# Side-chain changes in a nanobody against peptide deformylase

Target, peptide deformylase: MAILNILEFPDPRLRTIAKPVEVVDDAVRQLIDDMFETMYEAPGIGLAATQVNVHKRIVVMDLSEDKSEPRVFINPEFEPLTEDMDQYQEGCLSVPGFYENVDRPQKVRIKALDRDGNPFEEVAEGLLAVCIQHECDHLNGKLFVDYLSTLKRDRIRKKLEKQHRQQA

Starting nanobody, numbered sequentially along the chain: QVQLQESGGGLVQAGGSLRLSCAASGYIGSIITTAWYRQAPGKEREFVAAIYRSGSIEYADSVKGRFTISRDNAKNTVYLQMNSLKPEDTAVYYCAAEAIIGLQWLDYWGQGTQVTVSS

Backbone model:
Amino acid sequence: MAILNILEFPDPRLRTIAKPVEVVDDAVRQLIDDMFETMYEAPGIGLAATQVNVHKRIVVMDLSEDKSEPRVFINPEFEPLTEDMDQYQEGCLSVPGFYENVDRPQKVRIKALDRDGNPFEEVAEGLLAVCIQHECDHLNGKLFVDYLSTLKRDRIRKKLEKQHRQQA
Amino acid sequence: QVQLQESGGGLVQAGGSLRLSCAASGYIGSIITTAWYRQAPGKEREFVAAIYRSGSIEYADSVKGRFTISRDNAKNTVYLQMNSLKPEDTAVYYCAAEAIIGLQWLDYWGQGTQVTVSS
């Protein structure tokens, strides 16, 4: 298993729309394993393939308290089940050091394939609902900063660009 | 952000007892795990005990049966009851919390409280 490089805003590759996985094979499963290793090392509770410059519709997640319950969502889709919104202070491995409130539907239905390519559905609330919506946004080239005012997003962009110049 | 404040350390004779407290403030609803670690002079910091949000509890082998971790949710405080203390339990005891904030795991540490067990 390998640690993959996580792209950081404003890298334009984060805006790529991911393509569906046509066949869930051993190469896809190897990528999933690398994504989990990358996620746990970061450390995050979720990671989308777009964030590691792979343009496949793959999300990995682990919401358990002891990091023992890895979840895989291939070709995930979700449908809001309520107009009720919850606010959550989001952050992102691709926007390091910044946390902002985002409003999202509090309850969604998820449809996806598992690690073996089998379809499943799940109704999500709470942290799972936030996380799946956040990660699916990545697959569509969206970041949580897109929900912020232009002024606030520009401030974040400039700070990260400065940070990247100092690291280079 | 989460702040942790330890208290209850001190000097005690071998065979004695102490109760450590870890009071949490700030974004305490984000805390998933609260744990105690200890560090003796010249040694690496080692795990002592943990309590999860679920109520699950873990102990290091060296303290099982002597130490008890517990939580008072009304006071946002985690306790470590230390009985049958031995000189080798002498260390600075640190409270630590693991939290999920912003879809990421974050760790917070207290300043530590000294426990000294005389023979």
């Amino acid at each position: 298993m390998a640690i993959l490089n996580i792209l950081e805003f404003p890298d334009p590759r984060l805006r790529t729309i991911a393509k569906p996985v046509e066949v869930v094979d051993d190469a896809v499963r190897q990528l999933i394993d690398d994504m989990f290793e990358t996620m746990y090392e970061a450390p995050g509770i979720g990671l989308a393939a777009t964030q590691v410059n792979v343009h496949k519709r793959i999300v990995v997640m682990d919401l358990s308290e002891d990091k023992s319950e890895p979840r895989v969502f291939i070709n995930p889709e979700f449908e809001p089940l309520t107009e009720d919104m919850d606010q959550y202070q989001e952050g992102c491995l691709s926007v390091p050091g910044f946390y902002e409130n985002v409003d999202r539907p509090q309850k969604v239905r998820i449809k996806a394939l598992d690690r073996d390519g089998n379809p499943f559905e799940e109704v999500a609330e709470g942290l799972l609902a936030v996380c799946i919506q956040h990660e699916c946004d990545h697959l569509n080239g969206k970041l949580f900063v897109d929900y912020l005012s232009t002024l606030k997003r520009d401030r974040i962009r400039k700070k990260l660009e400065k940070q990247h110049r100092q690291q280079a | 952000q989460v702040q942790l404040q330890e208290s209850g350390g001190g000097l005690v004779q071998a065979g004695g007892s102490l109760r450590l407290s870890c009071a949490a403030s700030g974004y305490i609803g984000s805390i998933i795990t609260t744990a105690w670690y200890r560090q003796a002079p010249g040694k690496e910091r080692e795990f002592v005990a943990a309590i999860y949000r679920s109520g699950s509890i873990e102990y290091a082998d060296s303290v099982k049966g002597r130490f008890t971790i517990s939580r008072d949710n009304a006071k946002n405080t985690v306790y470590l009851q230390m009985n049958s203390l031995k000189p080798e339990d002498t260390a600075v005891y640190y409270c630590a919390a693991e939290a999920i904030i912003g879809l990421q795991w974050l760790d917070y540490w207290g300043q530590g409280t000294q426990v000294t067990v005389s023979s």

All structures and all differences in binding below came from computation, not from experiment.

## CDR3 and the CDR2 contact with target E65

The first variant carried G102P in the binder's CDR3, and its predicted binding was weaker than that of the parent, meaning the best design so far. G102 had formed a backbone-to-backbone hydrogen bond with target G91. Proline lacks an amide hydrogen and restricts the backbone, so it may have upset that pairing, although the variant could not be placed reliably on the target.

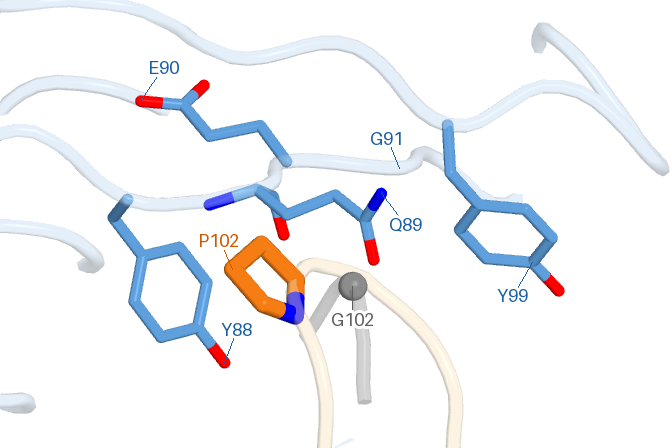
G102P overlaid on the parent's pose, with the old residue in gray, the new one in orange and target residues, including E90 and G91, in blue. Only one of the repeated predictions is pictured each time, with dashes for its possible hydrogen bonds; the description keeps to bonds found in a majority of the models.

G102L, at the same position, greatly weakened predicted binding. No dependable complex emerged to show what became of the bond to target G91. Leucine keeps its amide hydrogen, so the two results together suggested that the site needed the small size or backbone freedom of glycine.

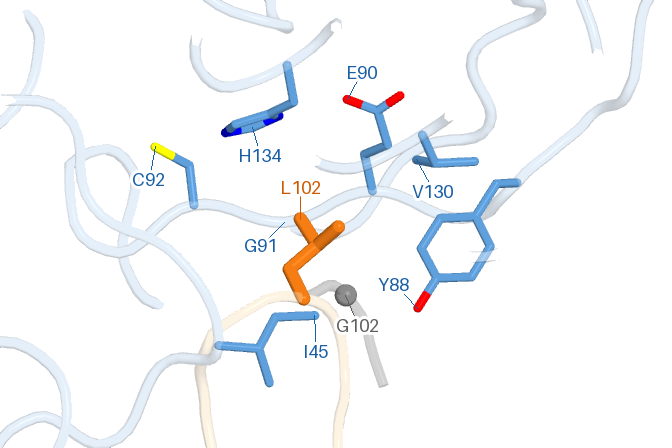
G102L overlaid on the parent's pose, near target Y88, G91 and H134.

The L103S variant was predicted to engage the target far less strongly than the parent did. In CDR3, L103 had paired its backbone with that of target I45 and rested against I45, Y88 and H134. Serine gave no trustworthy pose, and was probably too small and polar to replace leucine in this largely nonpolar pocket.

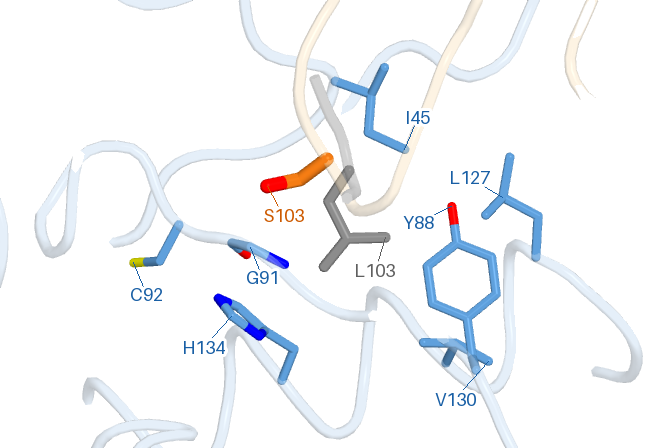
L103S superimposed on the parent's pose, among target I45, Y88 and H134.

In CDR2, S54R made the modelled binding worse. S54 had hydrogen-bonded to target E65 through both its backbone and its hydroxyl. Arginine might seem a natural partner for glutamate, but the variant's placement was uncertain, which suggested that the close fit of serine mattered more than an opposite charge.

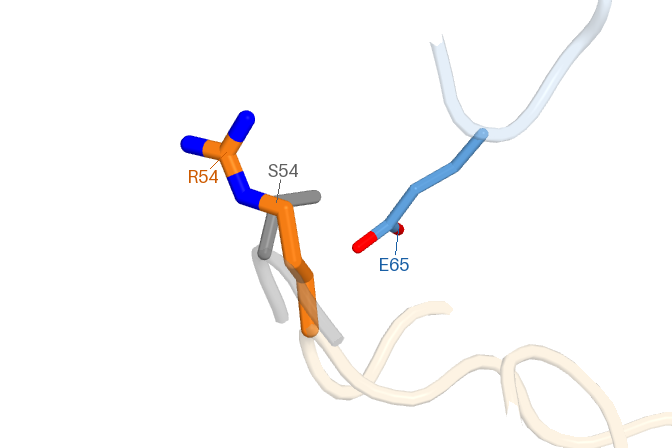
S54R beside target E65.

The expected effect of Q104S, in CDR3, was a large loss of binding. Q104 had lain against target L93, which the much shorter serine probably could not reach. The predicted complex was too uncertain to confirm this.

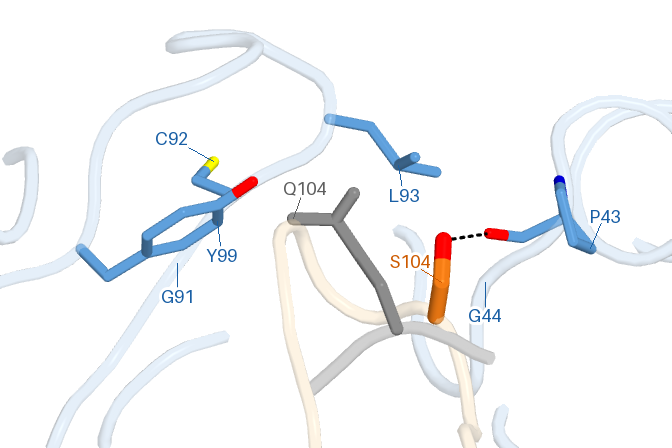
Q104S with target G44, C92, L93 and Y99.

Evaluation of L103Y pointed to far poorer predicted binding. Where leucine had fitted against target I45, Y88 and H134, tyrosine yielded no convincing arrangement. One possible reason was that its ring carried a polar hydroxyl into a place with no room or partner for it. The starting design remained the parent.

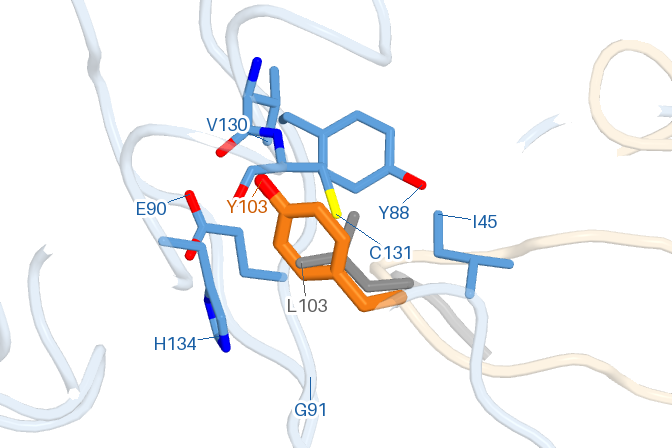
L103Y overlaid on the parent's pose, near target I45, Y88, V130 and H134.

## The rim near target E65 and Y99

The next variant carried S56H in CDR2, and its predicted binding was stronger than the parent's. Serine had only grazed target E65, and histidine did the same, so the contacts did not explain the gain. S56H was carried forward.

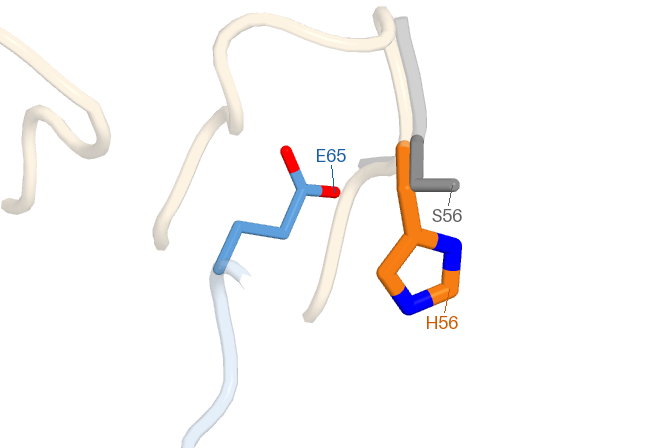
S56H beside target E65.

L106H, in CDR3, strengthened predicted binding. Leucine had scarcely reached target Y99, whereas histidine formed a hydrogen bond with it. Elsewhere, binder I101 lost its packing against Y99, and binder L103 lost its packing against target V130. The new polar contact plausibly outweighed these losses. The parent now held S56H and L106H.

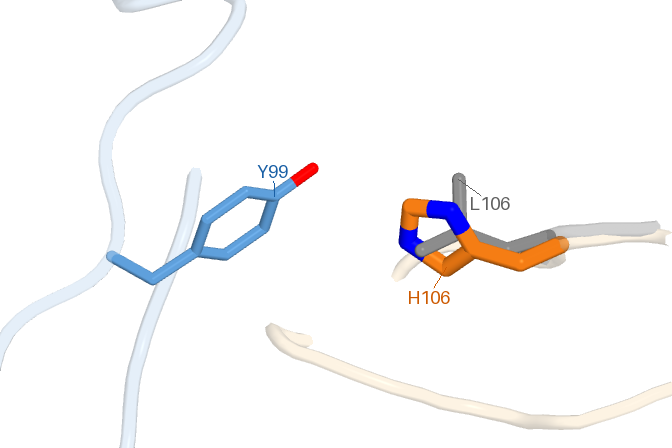
L106H beside target Y99.

## The acidic loop and the pocket around target I45

The Y52D variant engaged the target far less strongly than the parent in the prediction. In CDR2, Y52 had leaned against target E65, while the aspartate variant found no reliable pose. The change removed a broad aromatic surface and would have put a negative charge near target E65 and D66, and either effect could have been costly.

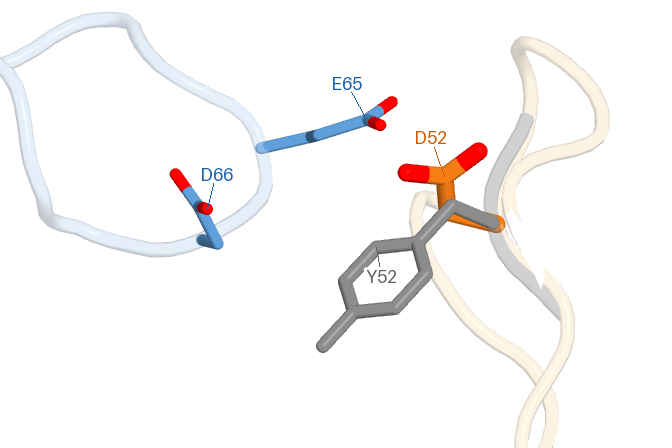
Y52D superimposed on the parent's pose, beside target E65 and D66.

I100M, in CDR3, made the computed binding much worse. I100 had made a nonpolar contact with target I45, and the variant's contacts could not be assigned with confidence. Because methionine is also nonpolar, the loss suggested a need for the compact, branched shape of isoleucine.

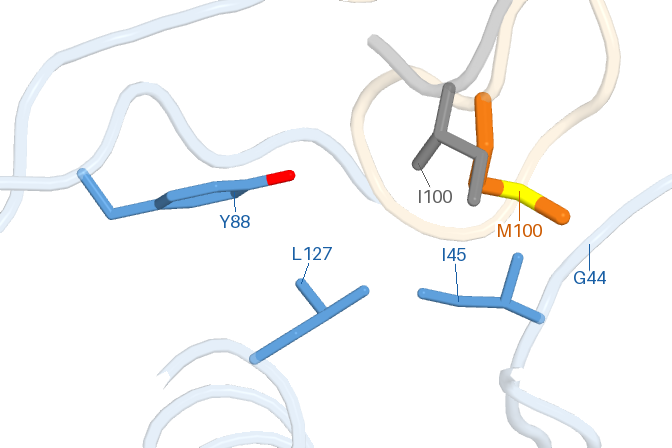
I100M overlaid on the parent's pose, near target G44, I45, Y88 and L127.

The prediction for L103N was a sharp weakening of binding. Leucine's contacts with target I45, Y88 and H134 gave way to a poorly defined complex. Asparagine is close to leucine in size, so polarity was the likelier fault, in keeping with the serine and tyrosine results.

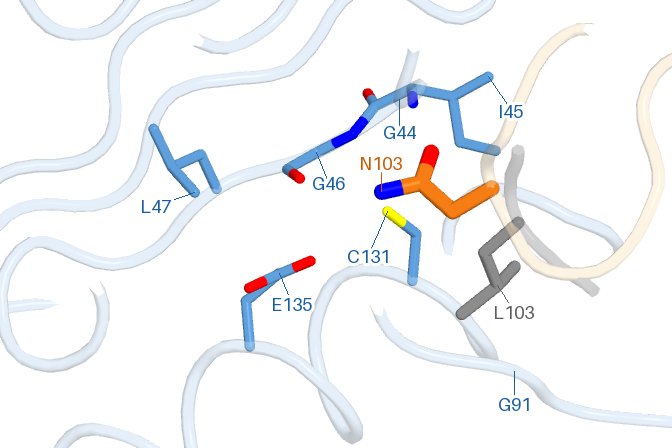
L103N overlaid on the parent's pose, near target I45, G46, G91 and E135.

Assessment of S54P indicated far poorer predicted binding. Proline has neither the hydroxyl nor the backbone amide hydrogen that serine could offer target E65, and no credible pose was obtained. Together with S54R, this suggested that the position depended on the particular hydrogen-bonding geometry of serine.

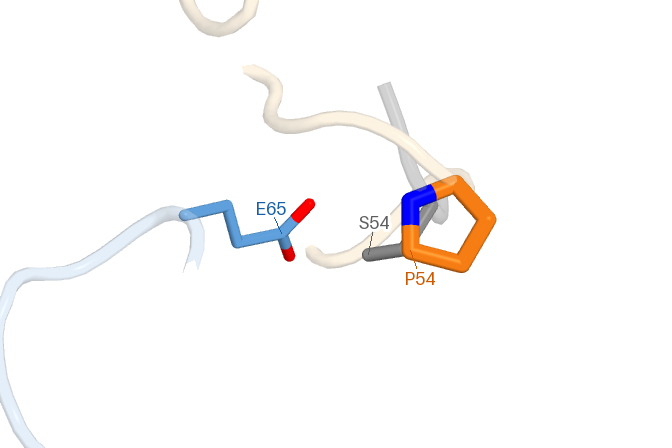
S54P superimposed on the parent's pose, beside target E65.

## The periphery of CDR1 and CDR2

Another variant carried Y27K in CDR1, and its predicted binding was far weaker than the parent's. Y27 had only brushed target Q89, yet with lysine the binder could no longer be positioned reliably. So slight a contact did not explain the loss, though the aromatic ring may have supported the binder's own loop structure.

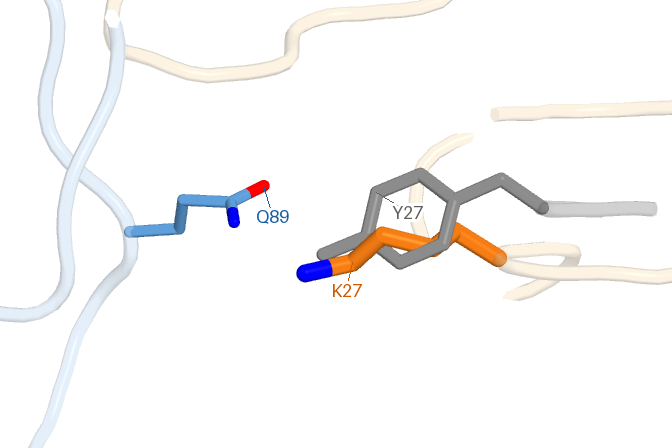
Y27K beside target Q89.

E58K, in CDR2, strengthened the modelled binding. Glutamate had made no lasting contact with the target, while lysine came just within reach of target D66. Binder I101 also regained its packing against target Y99. Replacing a negative charge with a positive one near the acidic E65 and D66 probably improved the electrostatic match, even without a salt bridge. E58K joined S56H and L106H in the parent.

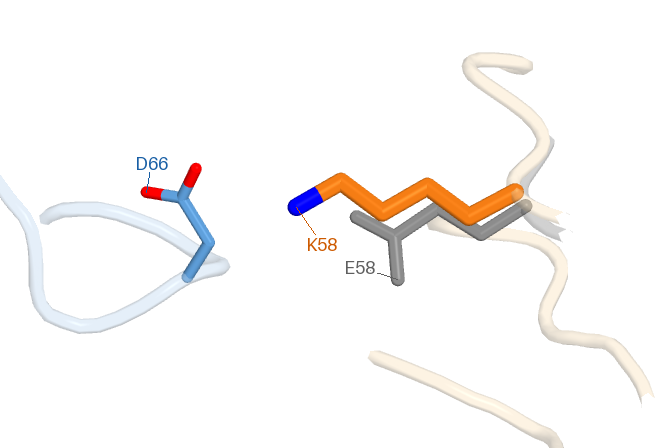
E58K beside target D66.

The H56S variant, which restored the original serine, was predicted to engage the target about as strongly as the parent did. Both residues made only glancing contact with target E65. The earlier advantage of histidine was thus not evident with H106 and K58 present, a reminder that the value of a change can depend on its background. The parent kept H56.

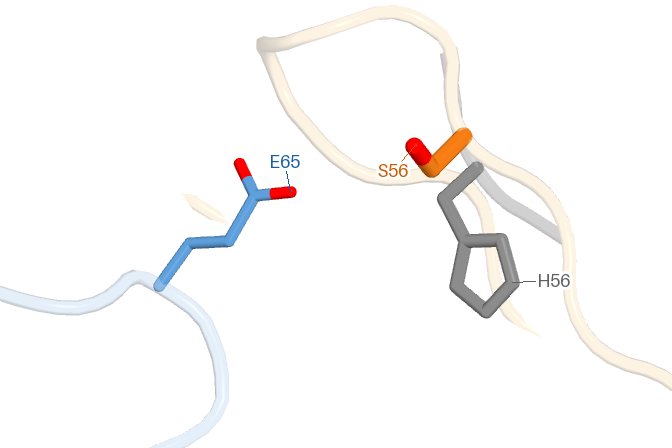
H56S beside target E65.

G29D, in CDR1, made little difference to computed binding. Neither glycine nor aspartate held a steady contact with the target, which probably explained the tolerance. The change was not retained.

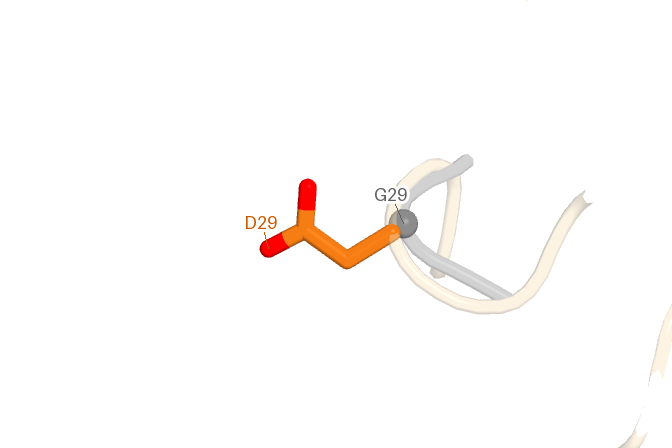
G29D, with no target residue near enough to be drawn.

## CDR3 against target L93 and H134

The expected effect of Q104Y was to weaken binding. Glutamine had packed against target L93, whereas tyrosine spread across G44, G91, C92, L93 and Y99 and hydrogen-bonded to Y99. This broader contact did not account for the loss, and the ring may have imposed strain or buried polar groups. With serine also disfavored, the site seemed to suit a flexible side chain of intermediate size.

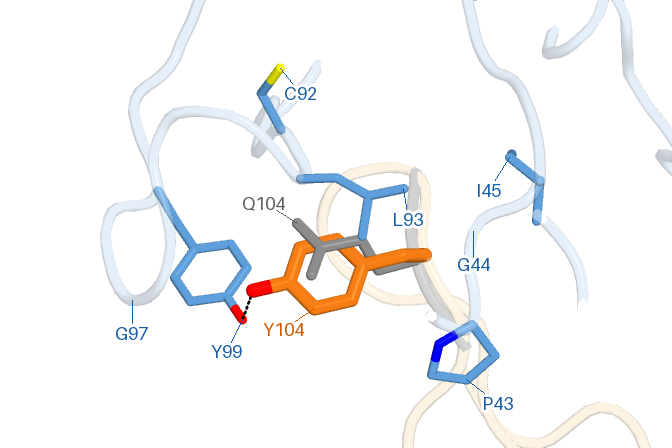
Q104Y among target G44, C92, L93 and Y99.

Evaluation of L103F suggested essentially unchanged predicted binding. Phenylalanine kept the backbone hydrogen bond with target I45 and the packing against I45 and H134, and it exchanged Y88 for E90, L127, V130 and C131. The pocket therefore appeared to accept a larger nonpolar group, which implicated the hydroxyl in the tyrosine result. The parent kept L103.

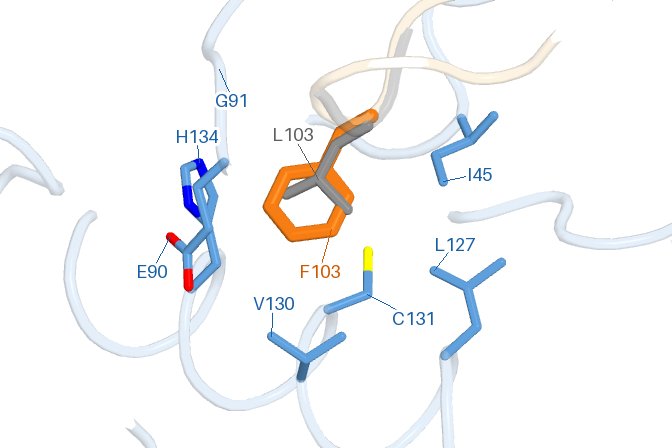
L103F among target I45, L127, V130, C131 and H134.

## The interface as a whole

The best design carried S56H, L106H and E58K, and was predicted to bind far better than the starting nanobody. Its confidently modelled interface preserved the original main contacts and also included a salt bridge between binder E98 and target K67.

Its sequence was: QVQLQESGGGLVQAGGSLRLSCAASGYIGSIITTAWYRQAPGKEREFVAAIYRSGHIKYADSVKGRFTISRDNAKNTVYLQMNSLKPEDTAVYYCAAEAIIGLQWHDYWGQGTQVTVSS

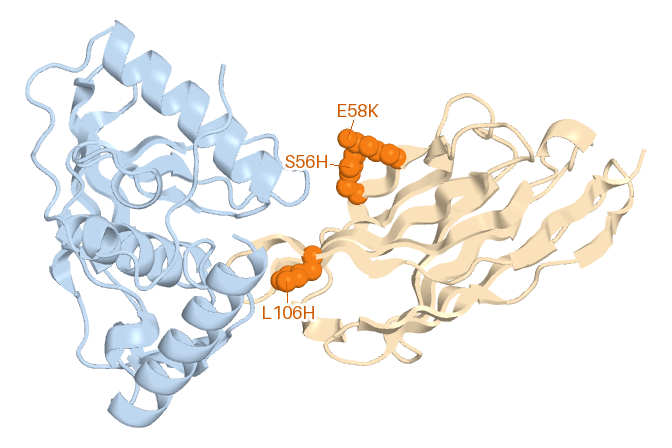
The final complex, with the target in pale blue, the binder in pale orange and the side chains that differ from the start as orange spheres.

The predictions favored a binder anchored by CDR3, with the backbones of G102, L103 and W105 hydrogen-bonded to target G91, I45 and P43, respectively. Among the residues tried, they preferred branched isoleucine at 100, glycine at 102, nonpolar leucine or phenylalanine at 103, glutamine at 104 and a hydrogen-bonding histidine at 106. Binder W105 and I32 both packed against target E65, and I101 against target Y99, but these were never varied.

Opposite the target's acidic loop, the predictions favored aromatic Y52, small hydrogen-bonding S54 and a positive charge at 58, with histidine or serine serving about equally at 56 in the final background. They disfavored proline at 54 or 102, bulky replacements at 54, 102 or 104, polar groups at 103, an acid at 52, methionine at 100, a short side chain at 104 and lysine in place of Y27. Overall, they favored keeping the closely fitted core and adjusting charge and hydrogen bonding at its rim.